Side-chain chemistry at a nanobody interface with RegB

A protein surface that mixes charged side chains, apolar patches and exposed backbone poses a problem of compensation: a binder that displaces water from it must also offer partners to the polar groups it buries. Endoribonuclease RegB of phage T4 presents such a surface to the nanobody studied here. No affinity measurements support this account; its structures and outcomes are all computed predictions.

Target sequence: MTINTEVFIRRNKLRRHFESEFRQINNEIREASKAAGVSSFHLKYSQHLLDRAIQREIDETYVFELFHKIKDHVLEVNEFLSMPPRPDIDEDFIDGVEYRPGRLEITDGNLWLGFTVCKPNEKFKDPSLQCRMAIINSRRLPGKASKAVIKTQ

Starting nanobody: EVQLLESGGGEVQPGGSLRLSCAASGFTISSSHMSWYRQAPGKQREWVSVILSDGSTNYAESVKGRFTISRDNAKNTLYLQMSSLRAEDTAVYYCAKIGLSGTELTYYWGQGTLVTVKP

Numbering is sequential along each chain and follows no antibody scheme. In the starting model, the binder's CDR3 loop lies against the target helix bearing Leu75, Glu76, Glu79 and Phe80, and pairs with the backbone of a target strand at Val149. Binder His33 hydrogen-bonds to target Asn78, while framework Trp47 rests on target Ala35 and Ala36. In each round a script edits the incumbent, the best design so far, and the variant is compared with it.

(1) L105F, in CDR3, leaves the design about as likely to bind, by the model, and is not retained. Leucine contacts target Phe80, Ala148 and Ile150 and forms a main-chain hydrogen bond with Val149. Phenylalanine extends the packing to target Glu76, Glu79 and Val149 but lacks that bond here, so gain and loss may cancel.

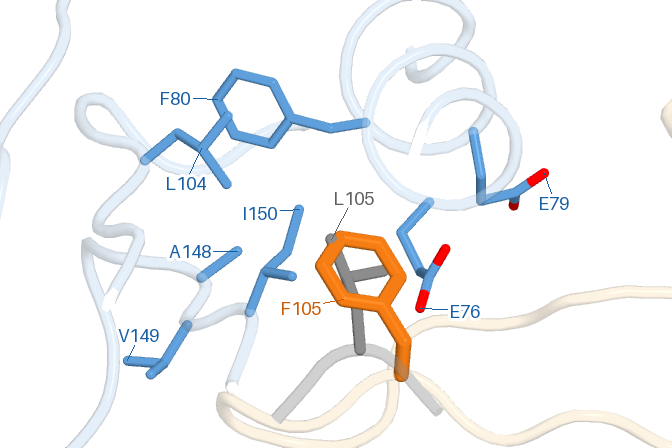
L105F among target Glu76, Glu79, Phe80 and Ala148 to Ile150, with the old side chain gray, the new one orange and target residues blue. Throughout, dashed lines are the polar contacts of just the one model drawn; only those that persist from model to model count as bonds in the text.

(2) The CDR1 edit S32N slightly underperforms in silico, and the starting design stays. Serine and asparagine alike only graze target Glu79, while binder Asn58 gains contact with target Ala36. These contacts do not explain the small decline.

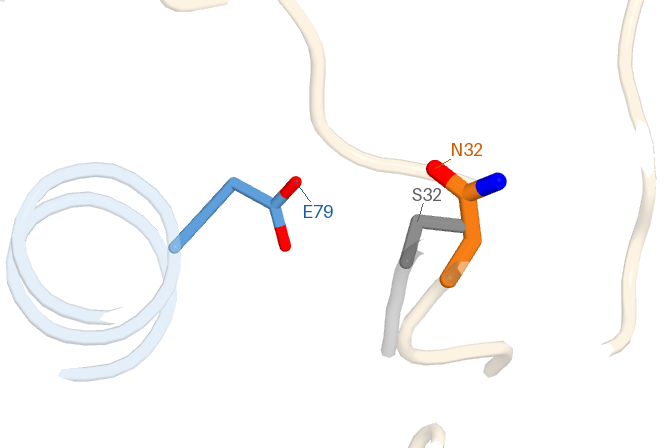
S32N beside target Glu79.

(3) With I98V and T103Y together, the modelled interface deteriorates slightly, and neither CDR3 edit is kept. Valine, one carbon smaller than isoleucine, retains target Glu76 and Glu79 but loses Leu75. Tyrosine preserves the backbone pairing with target Val149 and lies against it and Pro142, giving up threonine's hydrogen bond to the Pro142 backbone and its contact with Lys144. Either edit could be responsible.

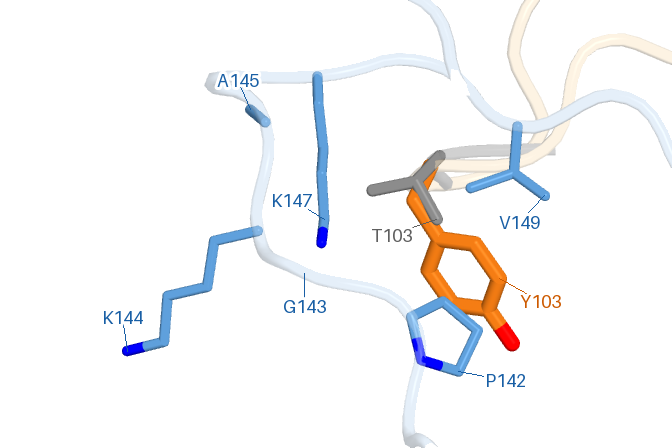
T103Y with target Pro142 to Ala145, Lys147 and Val149.

(4) E104W outperforms the incumbent in silico and replaces it. The CDR3 glutamate forms a salt bridge with target Lys151; tryptophan stays against that lysine and also covers target Pro142 and Val149. An exposed ion pair is often worth little in water, so broader apolar contact plausibly repays its loss, at least in this version of the loop.

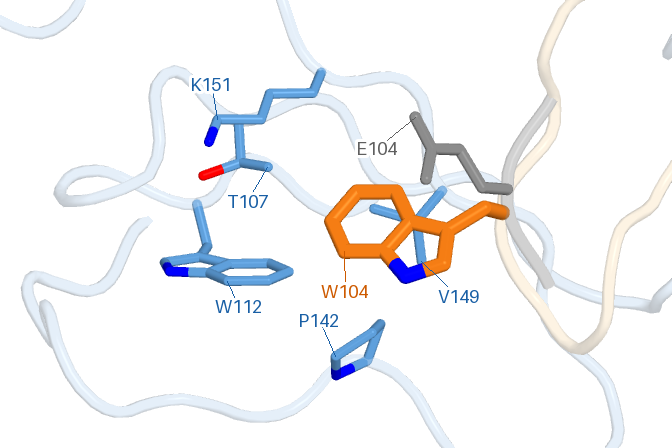
E104W amid target Thr107, Trp112, Pro142, Val149 and Lys151.

(5) T103Y on its own performs on a par with the incumbent in silico and is set aside. The side chain exchanges contact with target Lys144 for Pro142 and Gly143, and the main-chain bond to target Val149 persists. One patch of the target loop seems to substitute for another of similar value.

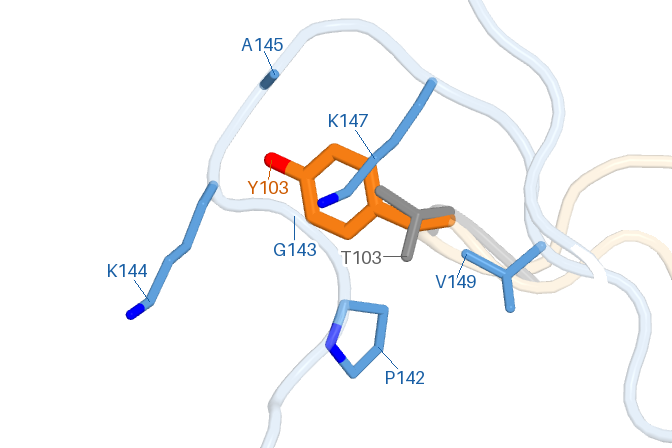
T103Y alongside target Pro142, Gly143, Lys144 and Val149.

(6) Combining I98V with L105F makes the design slightly more likely to bind, by the model, and both edits carry forward. Valine now keeps isoleucine's contacts with target Leu75, Glu76 and Glu79. Phenylalanine adds target Glu79, Leu104 and Ala148 to leucine's partners and, unlike in round 1, retains the backbone bond to Val149. Fuller packing between helix and strand may explain the gain, although it cannot be assigned to one edit.

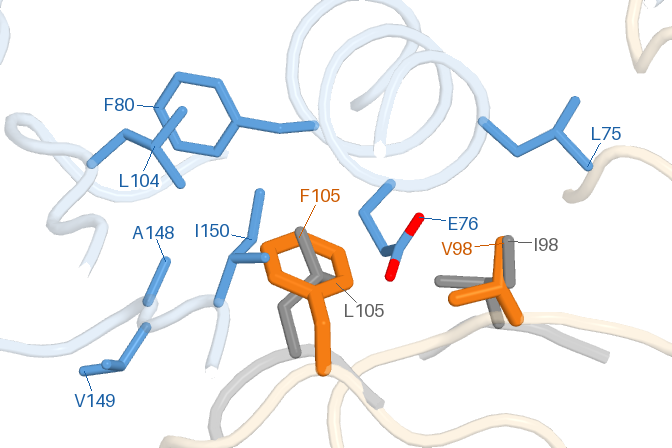
L105F and I98V against target Leu75, Glu76, Phe80, Leu104 and Ala148 to Ile150.

(7) Under V98W and L100D, the modelled interface deteriorates severely, and the incumbent stands. Binder Val98 sits against the target helix, and Leu100 against target Met83 and Ala148, whereas the variant cannot be placed reliably on RegB. An indole may be too bulky for the first site, and a carboxylate costly to bury at the second, but the effects are not separated.

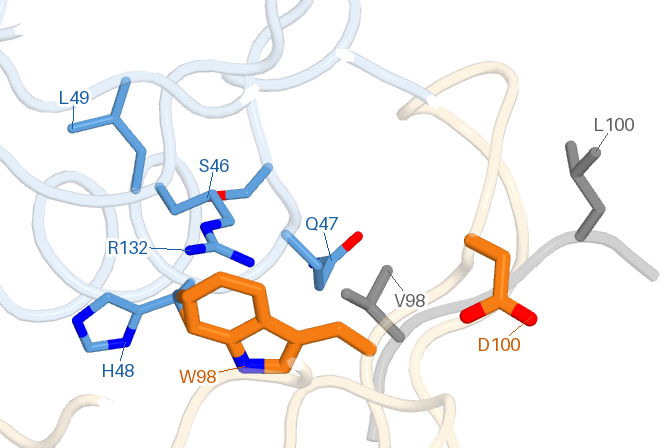
V98W and L100D, with the old binder laid onto the new pose, near target Ser46 to Leu49 and Arg132.

(8) S32R makes no appreciable difference in silico and is not adopted. Where serine scarcely reaches target Glu79, arginine forms a salt bridge with target Glu98, and neighbouring binder His33 gains hydrogen bonding to target Asn78. The cost of desolvating and ordering a long, charged side chain may offset these additions.

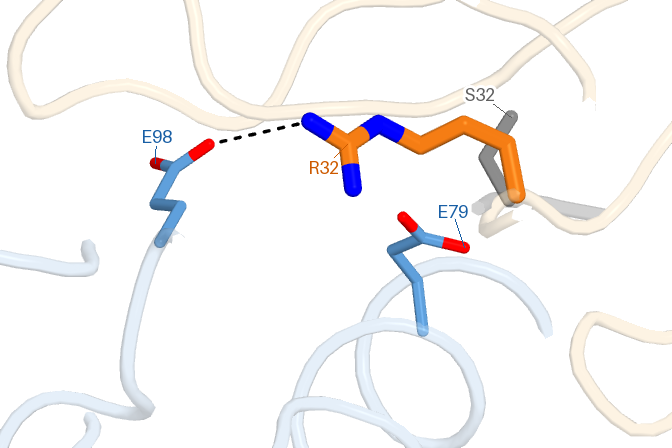
S32R with target Glu79 and Glu98.

(9) The pair V98N and W104E is far less likely to bind, by the model, and is discarded. No dependable arrangement of the complex emerges. The edits remove both valine's apolar contact with the helix and tryptophan's cover of target Thr107, Pro142, Val149 and Lys151. Since the starting binder docks with Glu104, suspicion falls on the polar amide introduced beside target Leu75, though that edit is not tested alone.

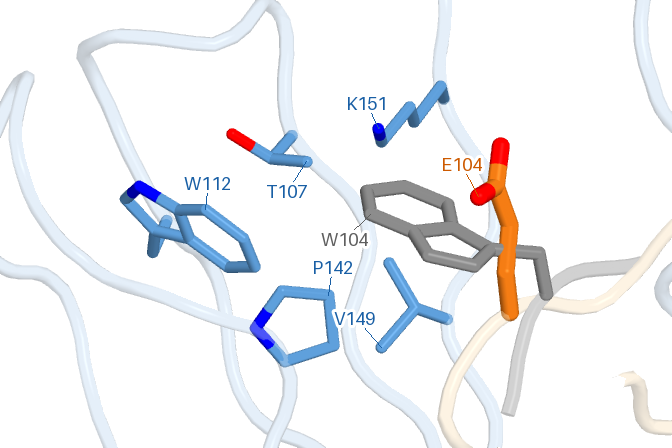
W104E near target Thr107, Trp112, Pro142, Val149 and Lys151.

(10) V50H and S53L, both in CDR2, roughly match the incumbent in silico without displacing it. Binder Val50 rests on target Gly37, whereas histidine only brushes Val38, Asn78 and Glu79. Leucine reaches target Pro84, where serine merely skims Ser82. The binder shifts and its Trp47 loses target Ala35, suggesting that contact is redistributed with little net gain.

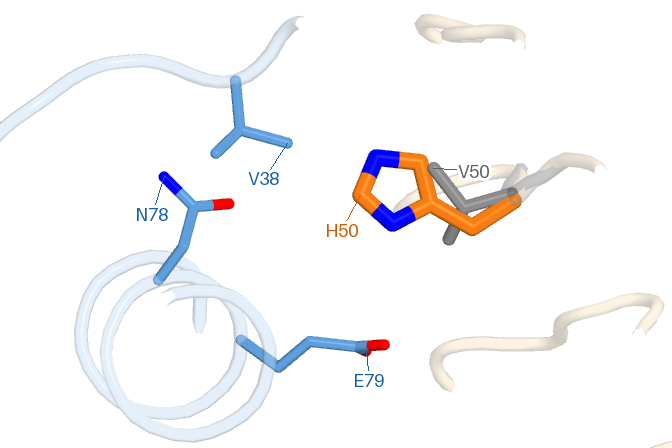
V50H near target Val38, Asn78 and Glu79, with the old binder superposed on the new pose.

(11) A variant carrying M34V and S53F underperforms in silico and is dropped. Neither residue at binder position 34 makes a stable target contact, while Phe53 meets target Pro84, Ile94 and Val97. The binder again moves, losing the packing of His33 on target Asn78 and of Trp47 on target Ala35. The ring may draw it out of position, or Val34 may alter the internal support of CDR1.

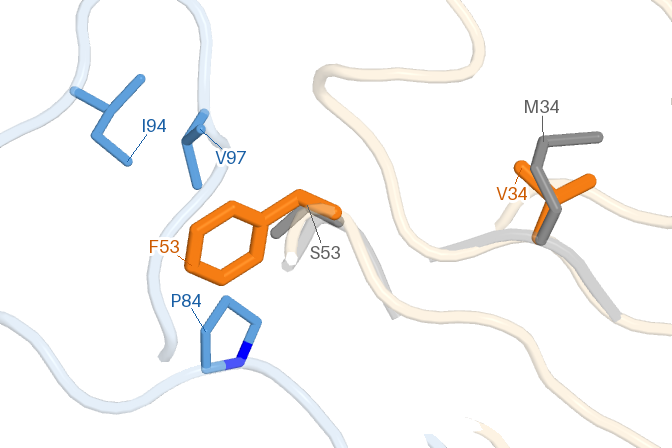
S53F and M34V with target Pro84, Ile94 and Val97, the old binder overlaid on the new pose.

(12) F105R leaves the design much less likely to bind, by the model, so phenylalanine stays. Its ring lies among target Phe80, Leu104, Ala148 and Ile150, flanked by Glu76 and Glu79; with arginine, the binder finds no well-defined position. The nearby acids might seem to invite a cation, but the site apparently needs apolar filling, which leucine and phenylalanine both supply.

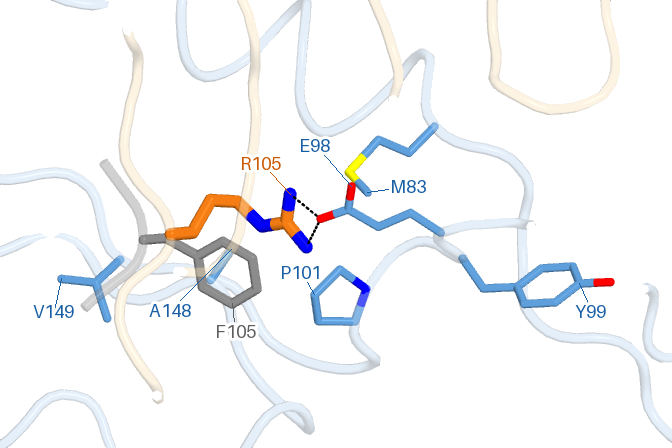
F105R, with the old binder laid onto the new pose, beside target Met83, Glu98, Tyr99, Pro101, Ala148 and Val149.

(13) With S31N and W104I, the modelled interface is about as good as before, and the incumbent is unchanged. Binder position 31 remains at the fringe of target Glu79. Isoleucine keeps target Pro142 and Lys151 but gives up tryptophan's contacts with Thr107 and Val149. The full indole thus appears dispensable, although new hydrogen bonds elsewhere, including binder Thr103 to the backbone of target Gly143, may compensate.

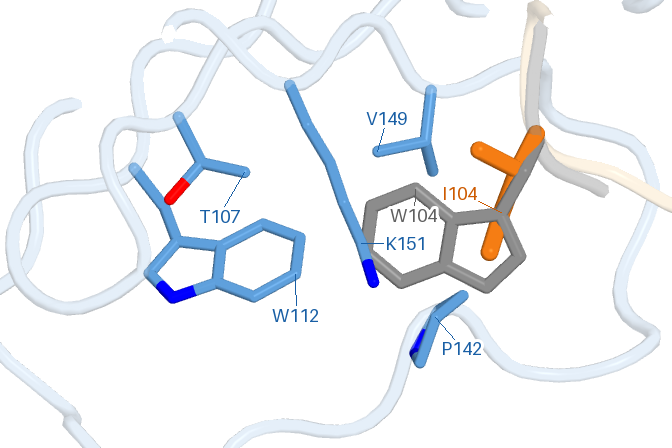
W104I among target Thr107, Trp112, Pro142, Val149 and Lys151.

(14) V50T is level with the incumbent in silico and is not taken up. Threonine resembles valine in shape but bears a hydroxyl, and packing against target Gly37 gives way to a hydrogen bond with the backbone of target Ala36. That bond probably does little more than replace one made with water.

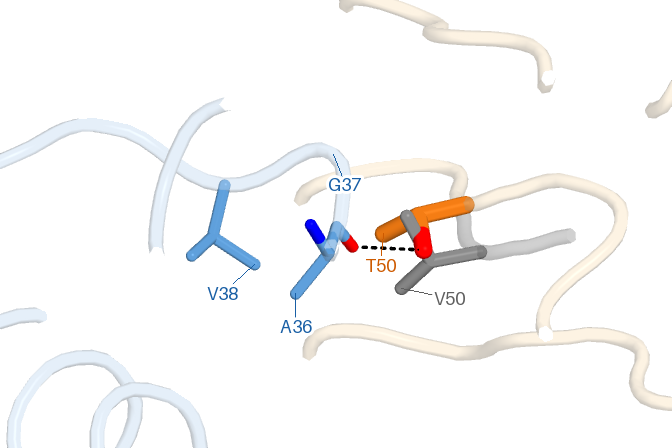
V50T next to target Ala36, Gly37 and Val38.

(15) Y107V underperforms by a wide margin in silico and is rejected. The CDR3 tyrosine lies across target Leu75 and Glu76, whereas valine reaches only Glu76. The binder shifts, its His33 moving from target Asn78 towards Met83 and Pro84, and its Trp47 leaving target Ala35. A ring here may be what holds the binder in register with the helix.

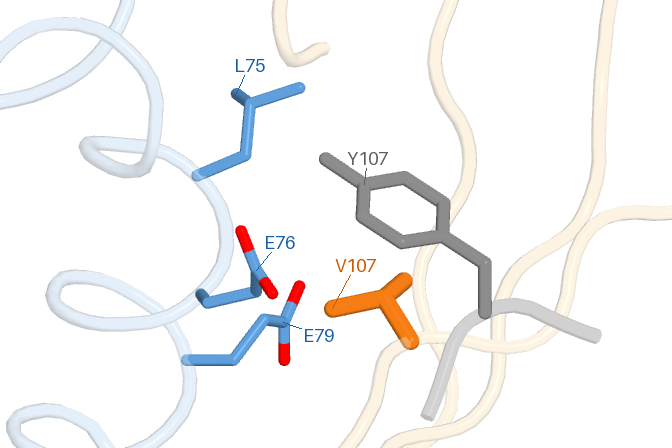
Y107V beside target Leu75, Glu76 and Glu79.

(16) T103Y, applied to the present incumbent, improves the modelled interface slightly and is retained. Tyrosine keeps threonine's contacts with target Pro142 and Lys147 and the backbone bond to Val149, while adding Gly143. Binder Asn58 also gains a hydrogen bond to the backbone of target Gly37. In rounds 3 and 5 this edit trades contacts, whereas here it only adds them, so its value seems to depend on the rest of CDR3.

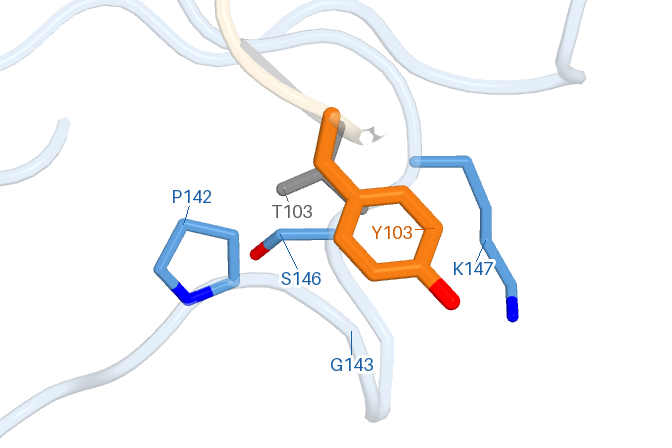
T103Y with target Pro142, Gly143, Ser146 and Lys147.

(17) H33S with W104E is slightly more likely to bind, by the model, and becomes the incumbent. Serine maintains histidine's hydrogen bond to target Asn78 with less bulk. Glutamate loses tryptophan's broad packing and only grazes target Val149, which binder Tyr103 and Phe105 now lie against, although Phe105 loses its backbone bond there. These neighbours may make tryptophan unnecessary, but the contacts do not clearly account for the gain.

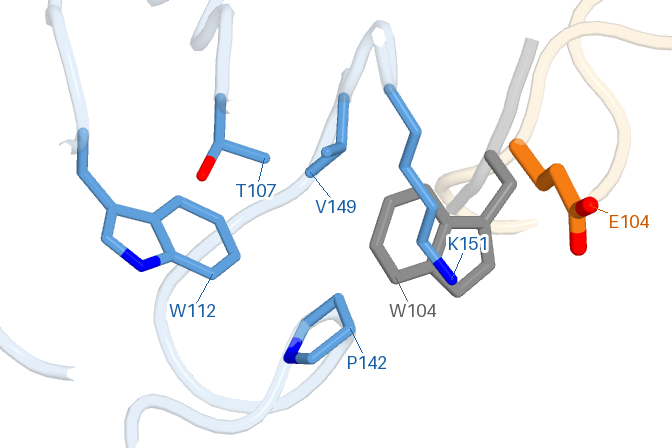
W104E with target Thr107, Trp112, Pro142, Val149 and Lys151.

(18) S32R and Y107H together outperform the incumbent in silico, and both are kept. Arginine turns serine's marginal contact with target Glu79 into a salt bridge. Histidine preserves tyrosine's packing on target Leu75 and Glu76 and its hydrogen bond to Glu76. The ion pair is a plausible contributor, but S32R alone is neutral in round 8, where it pairs with target Glu98, so neither edit can claim the gain.

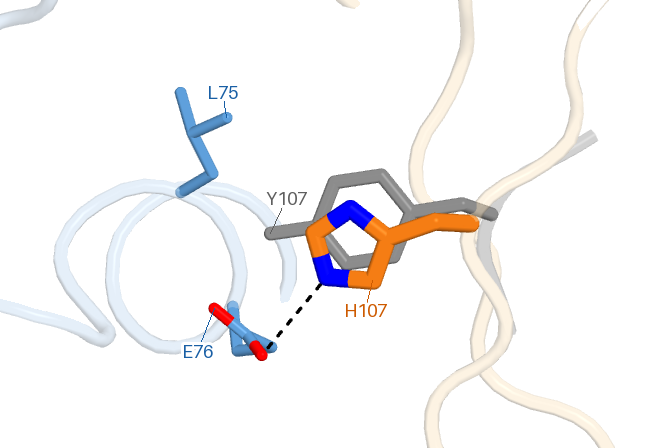
Y107H against target Leu75 and Glu76.

The best design overall is that of round 18, which differs from the start by S32R, H33S, I98V, T103Y, L105F and Y107H. By the model, it is far more likely to bind than the starting nanobody, and its interface is predicted with confidence.

Final sequence: EVQLLESGGGEVQPGGSLRLSCAASGFTISSRSMSWYRQAPGKQREWVSVILSDGSTNYAESVKGRFTISRDNAKNTLYLQMSSLRAEDTAVYYCAKVGLSGYEFTHYWGQGTLVTVKP

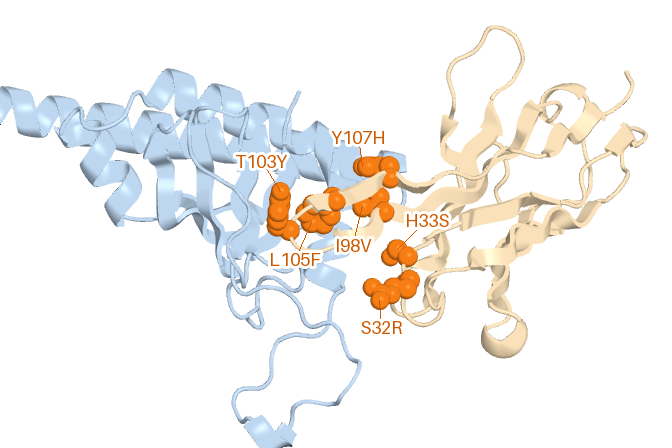
The whole final complex, with RegB pale blue, the binder pale orange and the side chains that differ from the start as orange spheres.

The predictions favor an interface carried chiefly by CDR3. Binder position 105 suits a large apolar residue between the target's helix and strand, position 98 a compact aliphatic one against the helix, and position 107 a ring, tyrosine or histidine, over target Leu75 and Glu76. Binder Leu100 covers target Met83, Pro101 and Ala148, while Tyr103 rests on the target's Pro142 loop and pairs with the Val149 backbone. Binder position 104 is more permissive, accepting tryptophan, isoleucine or glutamate according to context.

Around this core, the favored design places binder Arg32 and Lys97 against target Glu79, a small hydrogen-bonding residue at binder position 33 against target Asn78, and binder Trp47, Val50, Leu52 and Asn58 along target Ala35 to Val38. The predictions argue most directly against arginine at binder position 105 and a short aliphatic residue at 107. From paired edits, they also counsel against bulk or polarity at 98, an acid at 100, and an aromatic at 53 combined with a smaller residue at 34.